Holding a protein by its loops and strand edges is an awkward chemical problem. The site on this nuclear transport factor 2 family protein, from Pseudomonadota, mixes greasy side chains with charges and exposed backbone, and a binder has to cover the former without stranding the latter. Our binder is a nanobody, with residues numbered sequentially rather than by an antibody scheme. All structures and outcomes here are computed, not measured, so each binding change is a computational prediction.

The target: MQIQNHSDAVLIRTARAAQTAAIATGDFQAVASFWTEDITVRRALGQAVQGVKEALAALQPDDASVVPLVYQRETESVDVSADGLLAFEVGRWVGHPGEVQASPVIGGRYAAQWVKQDGRWRIRAEIFVALGKT

The starting nanobody, our first incumbent: QVQLQESGGGLVQAGGSLRLSCAASGYSVSLMYMGWYRQAPGKEREFVAAIFSGGRTDYADSVKGRFTISRDNAKNTVYLQMNSLKPEDTAVYYCAAIKIGKPSYIYWGQGTQVTVSS

A model of the two together, with the target as the first chain:
């Protein structure tokens, strides 16, 4: 019976939405709680990052005199593995100048691998591509 | 600090051409995402064209085949060649730069007016 796959897909969509909201409000402790310790990210606009520290640095503003990009992500699909331990997410993303109420200036698509650890879904890997338009 | 200065806007007849320039200072255009955006009266700012640090370009569907983005690293300048202009292209055109880092930051120019008369 595949009812667990449907439920896991909903949990992953919910987790992505929760992380997206945490990014928008600058709650970076919450953002990091959705990653595995060994998170890897192939960024659309920069060098790859590895580990929670580097992944946070790519999102966390450190200069209030300049406008950061603030990312918003939305899940399009989730496929859960037969054993319920891995999942593949595809979605779209946009970057806002400064805050999510501002019009996006860049966007594209992403893919992610999620893993289930101790009954909780966490992101192990992400790949982002910029397509220019939002 | 990155600073951007647009130039080359003006009044042109439909079917005509203009070339916009965006001179950057404070950082190399070859290390940034450089983009052109436009805002017409009553509309939101919209994407027009971009050139990524590696040289890949992207265009809005409405301008593909008519507009070309390019850069001259020696002059630290990005250009938008606009051909076959239509009245719908009338807008203030803005240059933007994303300085790639941890995190990335965005900088804007002041804008240059393009007016296409029918």
């Amino acid at each position: 019976m595949q009812i667990q796959n449907h439920s896991d897909a909903v949990l992953i969509r919910t987790a992505r939405a929760a992380q997206t909201a945490a990014i928008a409000t600058g709650d970076f402790q919450a953002v990091a709680s959705f990653w595995t310790e060994d998170i890897t990210v192939r960024r659309a606009l920069g060098q790859a990052v590895q580990g929670v520290k580097e992944a946070l640095a790519a999102l966390q503003p450190d200069d209030a005199s300049v406008v950061p990009l603030v990312y918003q992500r939305e899940t399009e699909s989730v496929d859960v593995s037969a054993d319920g331990l891995l999942a593949f997410e595809v979605g779209r993303w946009v970057g806002h100048p400064g805050e999510v109420q501002a019009s996006p200036v860049i966007g594209g698509r992403y893919a992610a691998q999620w893993v289930k650890q101790d009954g909780r879904w966490r992101i192990r890997a992400e790949i982002f591509v910029a397509l220019g338009k939002t | 600090q990155v600073q951007l200065q647009e130039s080359g806007g003006g009044l042109v007849q439909a079917g005509g051409s203009l070339r916009l320039s965006c001179a950057a200072s404070g950082y190399s255009v070859s290390l940034m995402y450089m983009g052109w955006y436009r805002q017409a009266p009553g509309k939101e700012r919209e994407f027009v064209a971009a050139i990524f640090s590696g040289g890949r370009t992207d265009y809005a569907d409405s301008v593909k085949g008519r507009f070309t983005i390019s850069r001259d690293n020696a002059k630290n300048t990005v250009y938008l060649q606009m051909n076959s202009l239509k009245p719908e292209d009338t807008a203030v055109y803005y240059c933007a730069a994303i300085k790639i880092g941890k995190p990335s930051y965005i900088y804007w120019g002041q804008g240059t007016q393009v007016t296409v008369s029918s």

Would I100M + I106L be expected to raise or lower binding? Lower it sharply, most likely. In the binder's CDR3 loop, Ile100 rests on target Leu45, while Ile106 pairs backbones with target Val67 and nestles among Leu69, Pro97 and Val105. The mutant cannot be placed with confidence, and either mutation could be responsible.

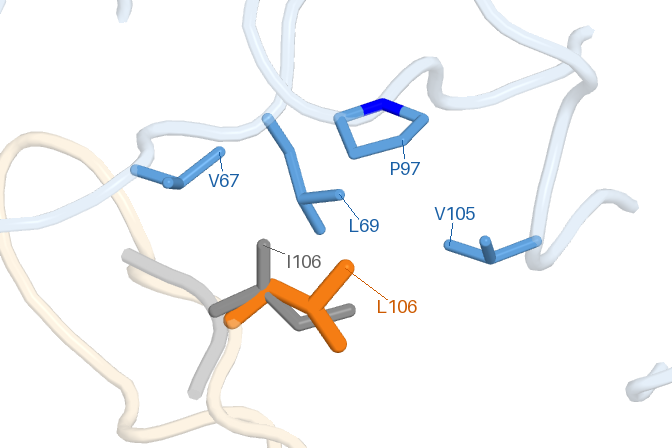
I106L beside target Val67, Leu69, Pro97 and Val105, with the old side chain gray, the new one orange and the target blue. The close-ups each come from a single predicted structure, whose polar contacts are dashed; only those that persist from model to model count as bonds in the text.

Is G101F + Y107R expected to increase affinity? No, a decrease is expected. The backbone of binder Gly101 hydrogen-bonds to target Arg43, which phenylalanine only grazes, and Arg107 gives up the tyrosine's contact with target Val66. Binder Tyr105 also loses its bonds to the target backbone, suggesting a wider disturbance of the loop.

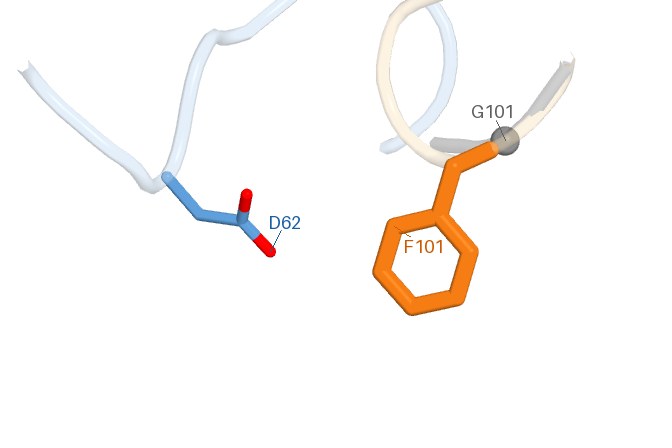
G101F, shown with target Asp62.

True or false: L31S + I100Q changes predicted binding very little? True. Binder position 31, in CDR1, has no lasting target contact either way. Gln100 still lies against target Leu45 and also reaches Gly46, so this spot apparently accepts a polar side chain. The incumbent stays.

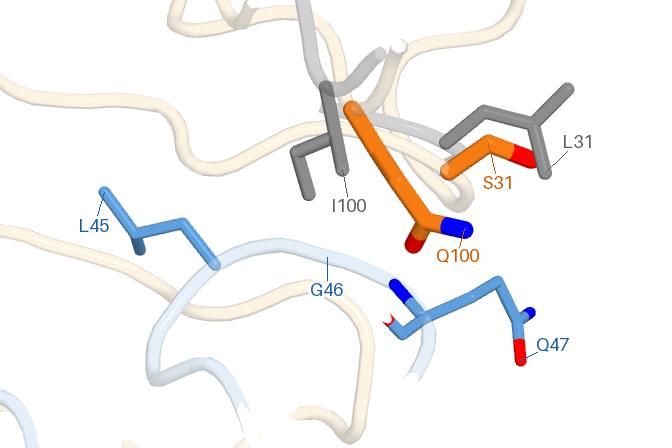
I100Q + L31S, with target Leu45, Gly46 and Gln47.

Does Y105K damage the interface? Yes, binding likely suffers badly. Binder Tyr105 hydrogen-bonds to target Asp62 and Asp63 and spreads against Val66, Val67 and Pro68. Lysine might seem a good match for those aspartates, but the model finds no reliable arrangement, presumably because a flexible charged chain cannot replace a broad ring.

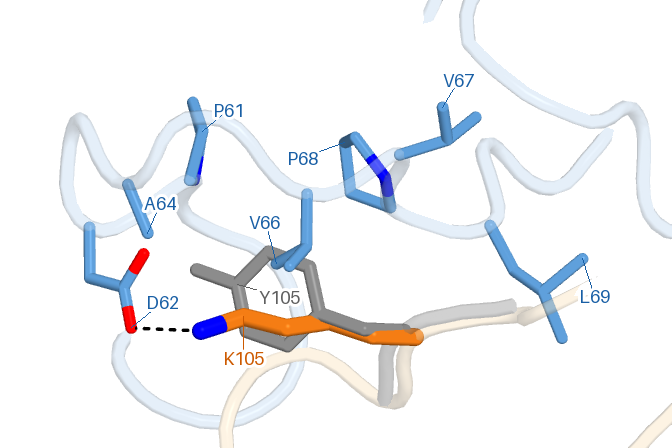
Y105K beside target Pro61, Asp62, Ala64 and Val66 through Leu69.

Up, down or flat: where does Y33W + S104G send predicted binding? Far down. Binder Tyr33, in CDR1, touches the target's Ile106, and binder Ser104 pairs backbones with target Leu69. No convincing complex emerges. Tryptophan may crowd its neighbors, or glycine may slacken the loop.

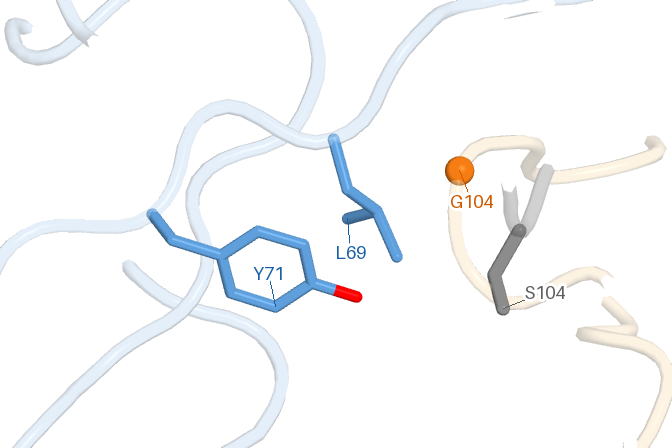
S104G, with target Leu69 and Tyr71.

Does I98V make the modelled binder stickier? No, much less sticky. Binder Ile98, at the base of CDR3, meets a greasy cluster formed by the target's Leu45, Leu69 and Ile106. Valine is just one carbon smaller, yet the docking becomes uncertain, which suggests that the cluster needs isoleucine's full reach.

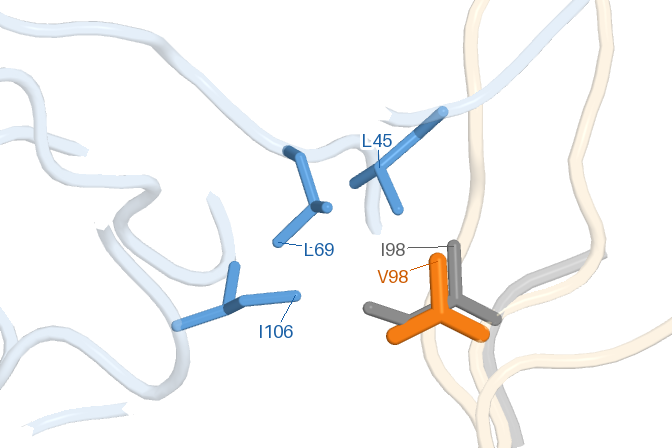
I98V facing the target's Leu45, Leu69 and Ile106.

Should F52A + I106L raise or lower binding? Lower it steeply, most likely. Alanine removes the CDR2 ring that leans on target Ala130, and again no trustworthy complex forms. Both mutants carrying binder Leu106 have now fared this way, which casts suspicion on it without isolating it.

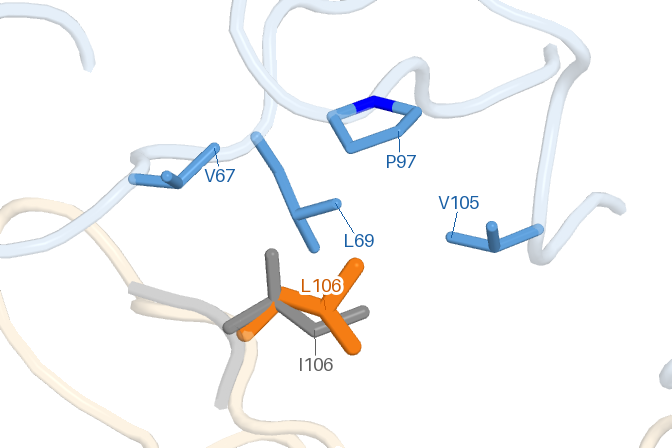
I106L among target Val67, Leu69, Pro97 and Val105.

Is I106T expected to increase affinity? No, little change is expected. Binder Thr106 keeps the backbone pairing with target Val67 and the contacts with Leu69 and Pro97, trading contact with Val105 for another hydrogen bond to Val67's backbone. Like isoleucine, threonine branches at its first side-chain carbon, a shape that may suit this strand-like stretch. The incumbent keeps its isoleucine.

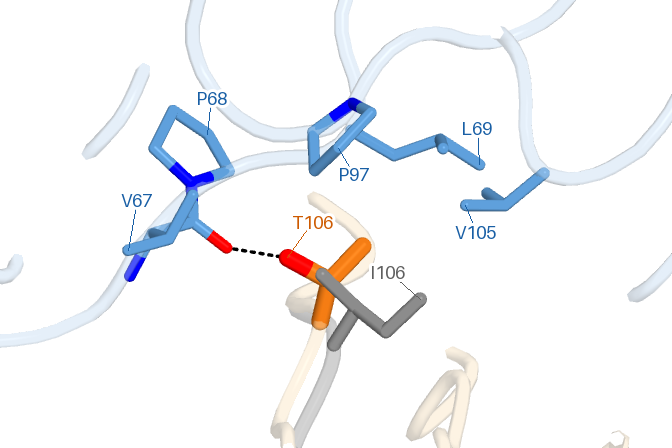
I106T, with target Val67, Pro68, Leu69, Pro97 and Val105.

True or false: Y33Q + K102D hardly alters predicted binding? False; it deteriorates severely, leaving no dependable structure. Glutamine removes the binder ring beside the target's Ile106. Binder Lys102 lies along Ala57 and Ala58 of a target helix, where aspartate would offer less hydrocarbon and bring negative charge near Glu54. Either could be costly.

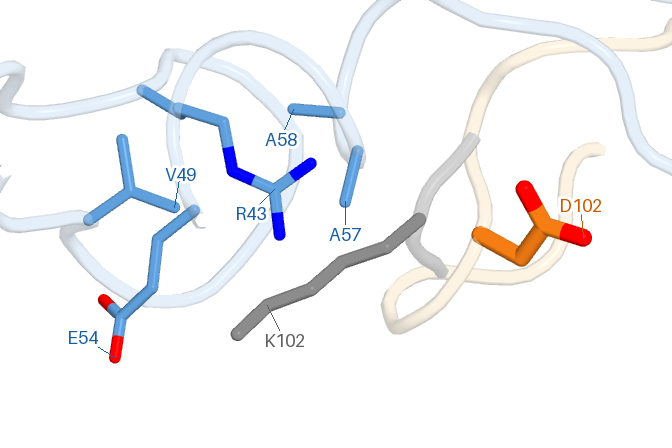
K102D, laid onto the earlier design's pose, with target Arg43, Val49, Glu54, Ala57 and Ala58.

Does I100S + Y107F harm the interface? No, it likely benefits binding. Binder Ser100 still touches target Leu45 and now hydrogen-bonds to its backbone, while Phe107 preserves the contact with target Val66. Binder Lys102 also gains a salt bridge to target Glu54. The polar gains are a plausible explanation, though neither mutation can take sole credit. This mutant becomes the incumbent.

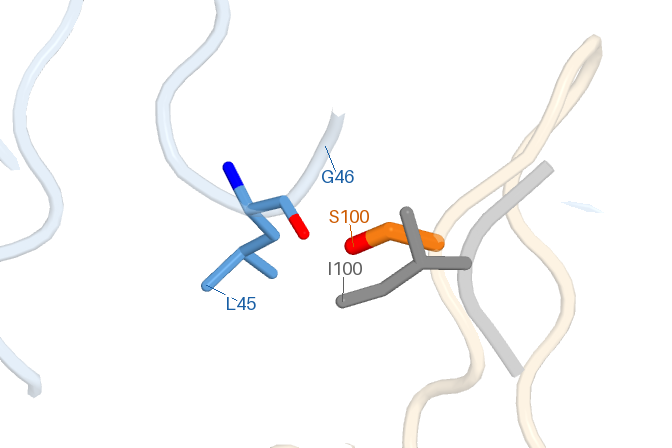
I100S beside target Leu45 and Gly46.

Up, down or flat: what is the prediction for R56G? Flat. Binder Arg56, in CDR2, hydrogen-bonds to the backbone of target Ala130, whereas glycine makes no steady contact. The bond from binder Glu44 to target Ser103 disappears too, so both seem dispensable. The incumbent is unchanged.

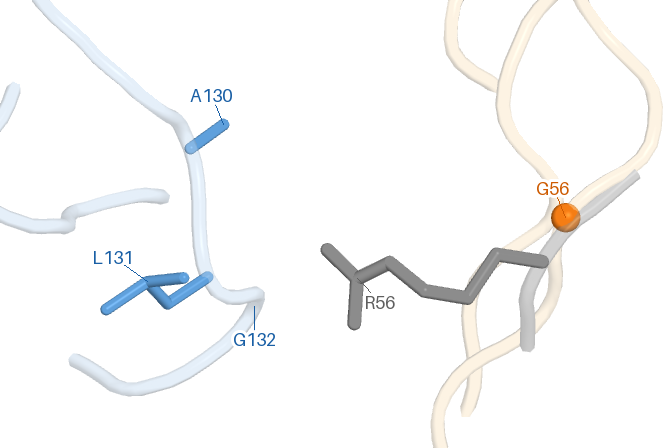
R56G, with target Ala130, Leu131 and Gly132.

Is R56L + I106P predicted to make the binder stickier? No, less sticky. Binder Leu56 drops the Ala130 bond, a loss that was tolerated with glycine. That points toward binder Pro106, which has no backbone NH and forfeits the pairing with target Val67, though it still touches Leu69 and Pro97. The incumbent's Ser100 hydrogen bond and Lys102 salt bridge also vanish.

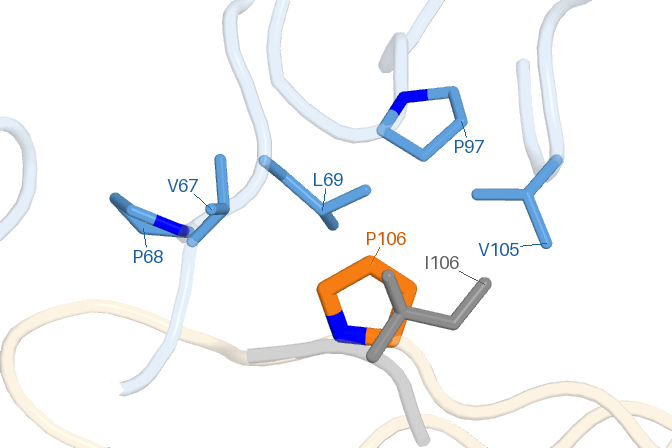
I106P among target Val67, Pro68, Leu69, Pro97 and Val105.

Would S104D be expected to raise or lower binding? Raise it, most likely. In the incumbent, binder Ser104 hydrogen-bonds to target Arg43. Aspartate turns that into a salt bridge, adds a hydrogen bond to target Tyr71, and lies against Leu69 while keeping their backbone pairing. Matching the arginine's charge appears to outweigh losing binder Lys102's bridge to target Glu54. This is the new incumbent.

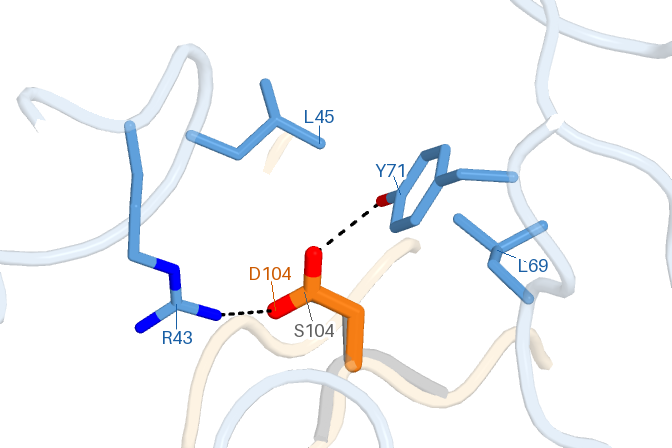
S104D, with target Arg43, Leu45, Leu69 and Tyr71.

Is D58L + S100H expected to increase affinity? No, a large decrease is expected. In CDR2, Leu58 settles against target Leu131, which the aspartate only brushed. Binder His100 touches target Leu45 and Gly46 but lacks serine's bond to the backbone. Glutamine made similar contacts harmlessly in the starting design, so the contacts do not explain a drop this size.

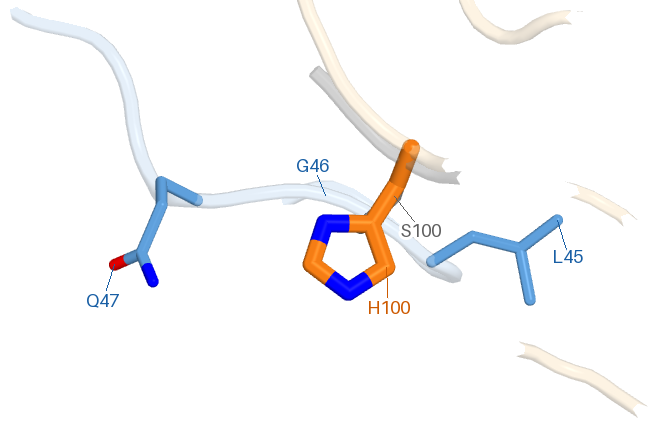
S100H beside target Leu45, Gly46 and Gln47.

True or false: I106A leaves predicted binding much as it is? False; it falls a long way. Binder Ala106 retains the backbone pairing with target Val67 and touches Leu69, but no longer reaches Pro97 or Val105. The pairing alone seems insufficient without a side chain that fills the space.

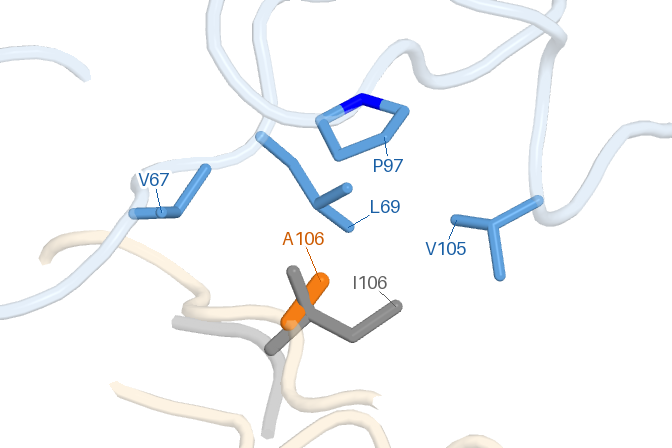
I106A, with target Val67, Leu69, Pro97 and Val105.

Does I98V + D104V damage the interface? Yes, binding likely suffers heavily. Binder Val98 only skims the target's greasy cluster. Binder Val104 keeps the backbone pairing with target Leu69 and touches Leu45, but surrenders the Arg43 salt bridge and the Tyr71 hydrogen bond. I98V was costly by itself earlier, so the share due to D104V is unclear.

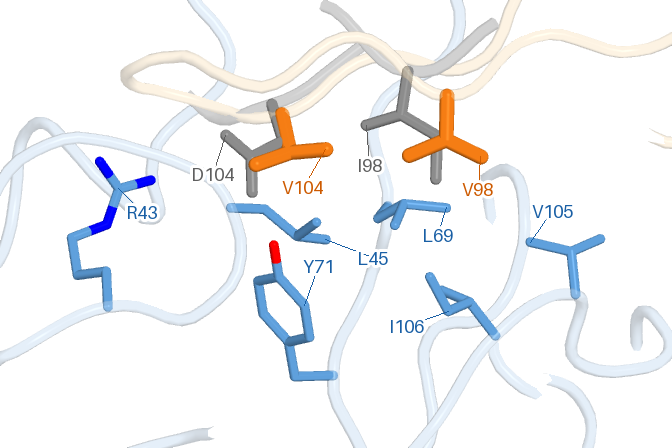
D104V + I98V, with the target's Arg43, Leu45, Leu69, Tyr71, Val105 and Ile106.

The best design overall carries I100S + S104D + Y107F. It has a confidently modelled interface and is predicted to bind far better than the starting nanobody.

Its sequence: QVQLQESGGGLVQAGGSLRLSCAASGYSVSLMYMGWYRQAPGKEREFVAAIFSGGRTDYADSVKGRFTISRDNAKNTVYLQMNSLKPEDTAVYYCAAIKSGKPDYIFWGQGTQVTVSS

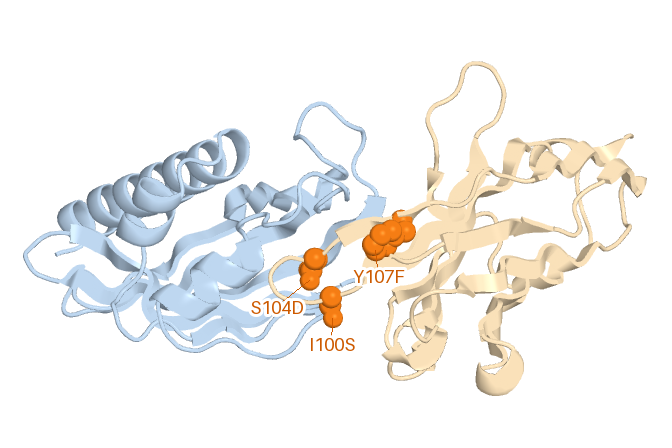
The final complex, with the target pale blue, the binder pale orange and the side chains that differ from the start as orange spheres.

For this target, the predictions favor a CDR3 that pairs backbones with Val67 and Leu69 and fills the greasy surface around them. On the binder, that means isoleucine at 98, tyrosine at 105, and isoleucine or threonine at 106. They also favor aspartate at 104, facing target Arg43 and Tyr71, and serine at 100, bonded to the target's Leu45 backbone, together with phenylalanine at 107 against target Val66.

Binder position 56 looks forgiving, as probably does 31. Tyr33, Phe52, Gly101 and Lys102 are safest kept, although they were changed only in pairs. The predictions argue against shrinking the binder's Ile98, cutting its Ile106 to alanine or swapping its Tyr105 for lysine and, less directly, against leucine or proline at 106.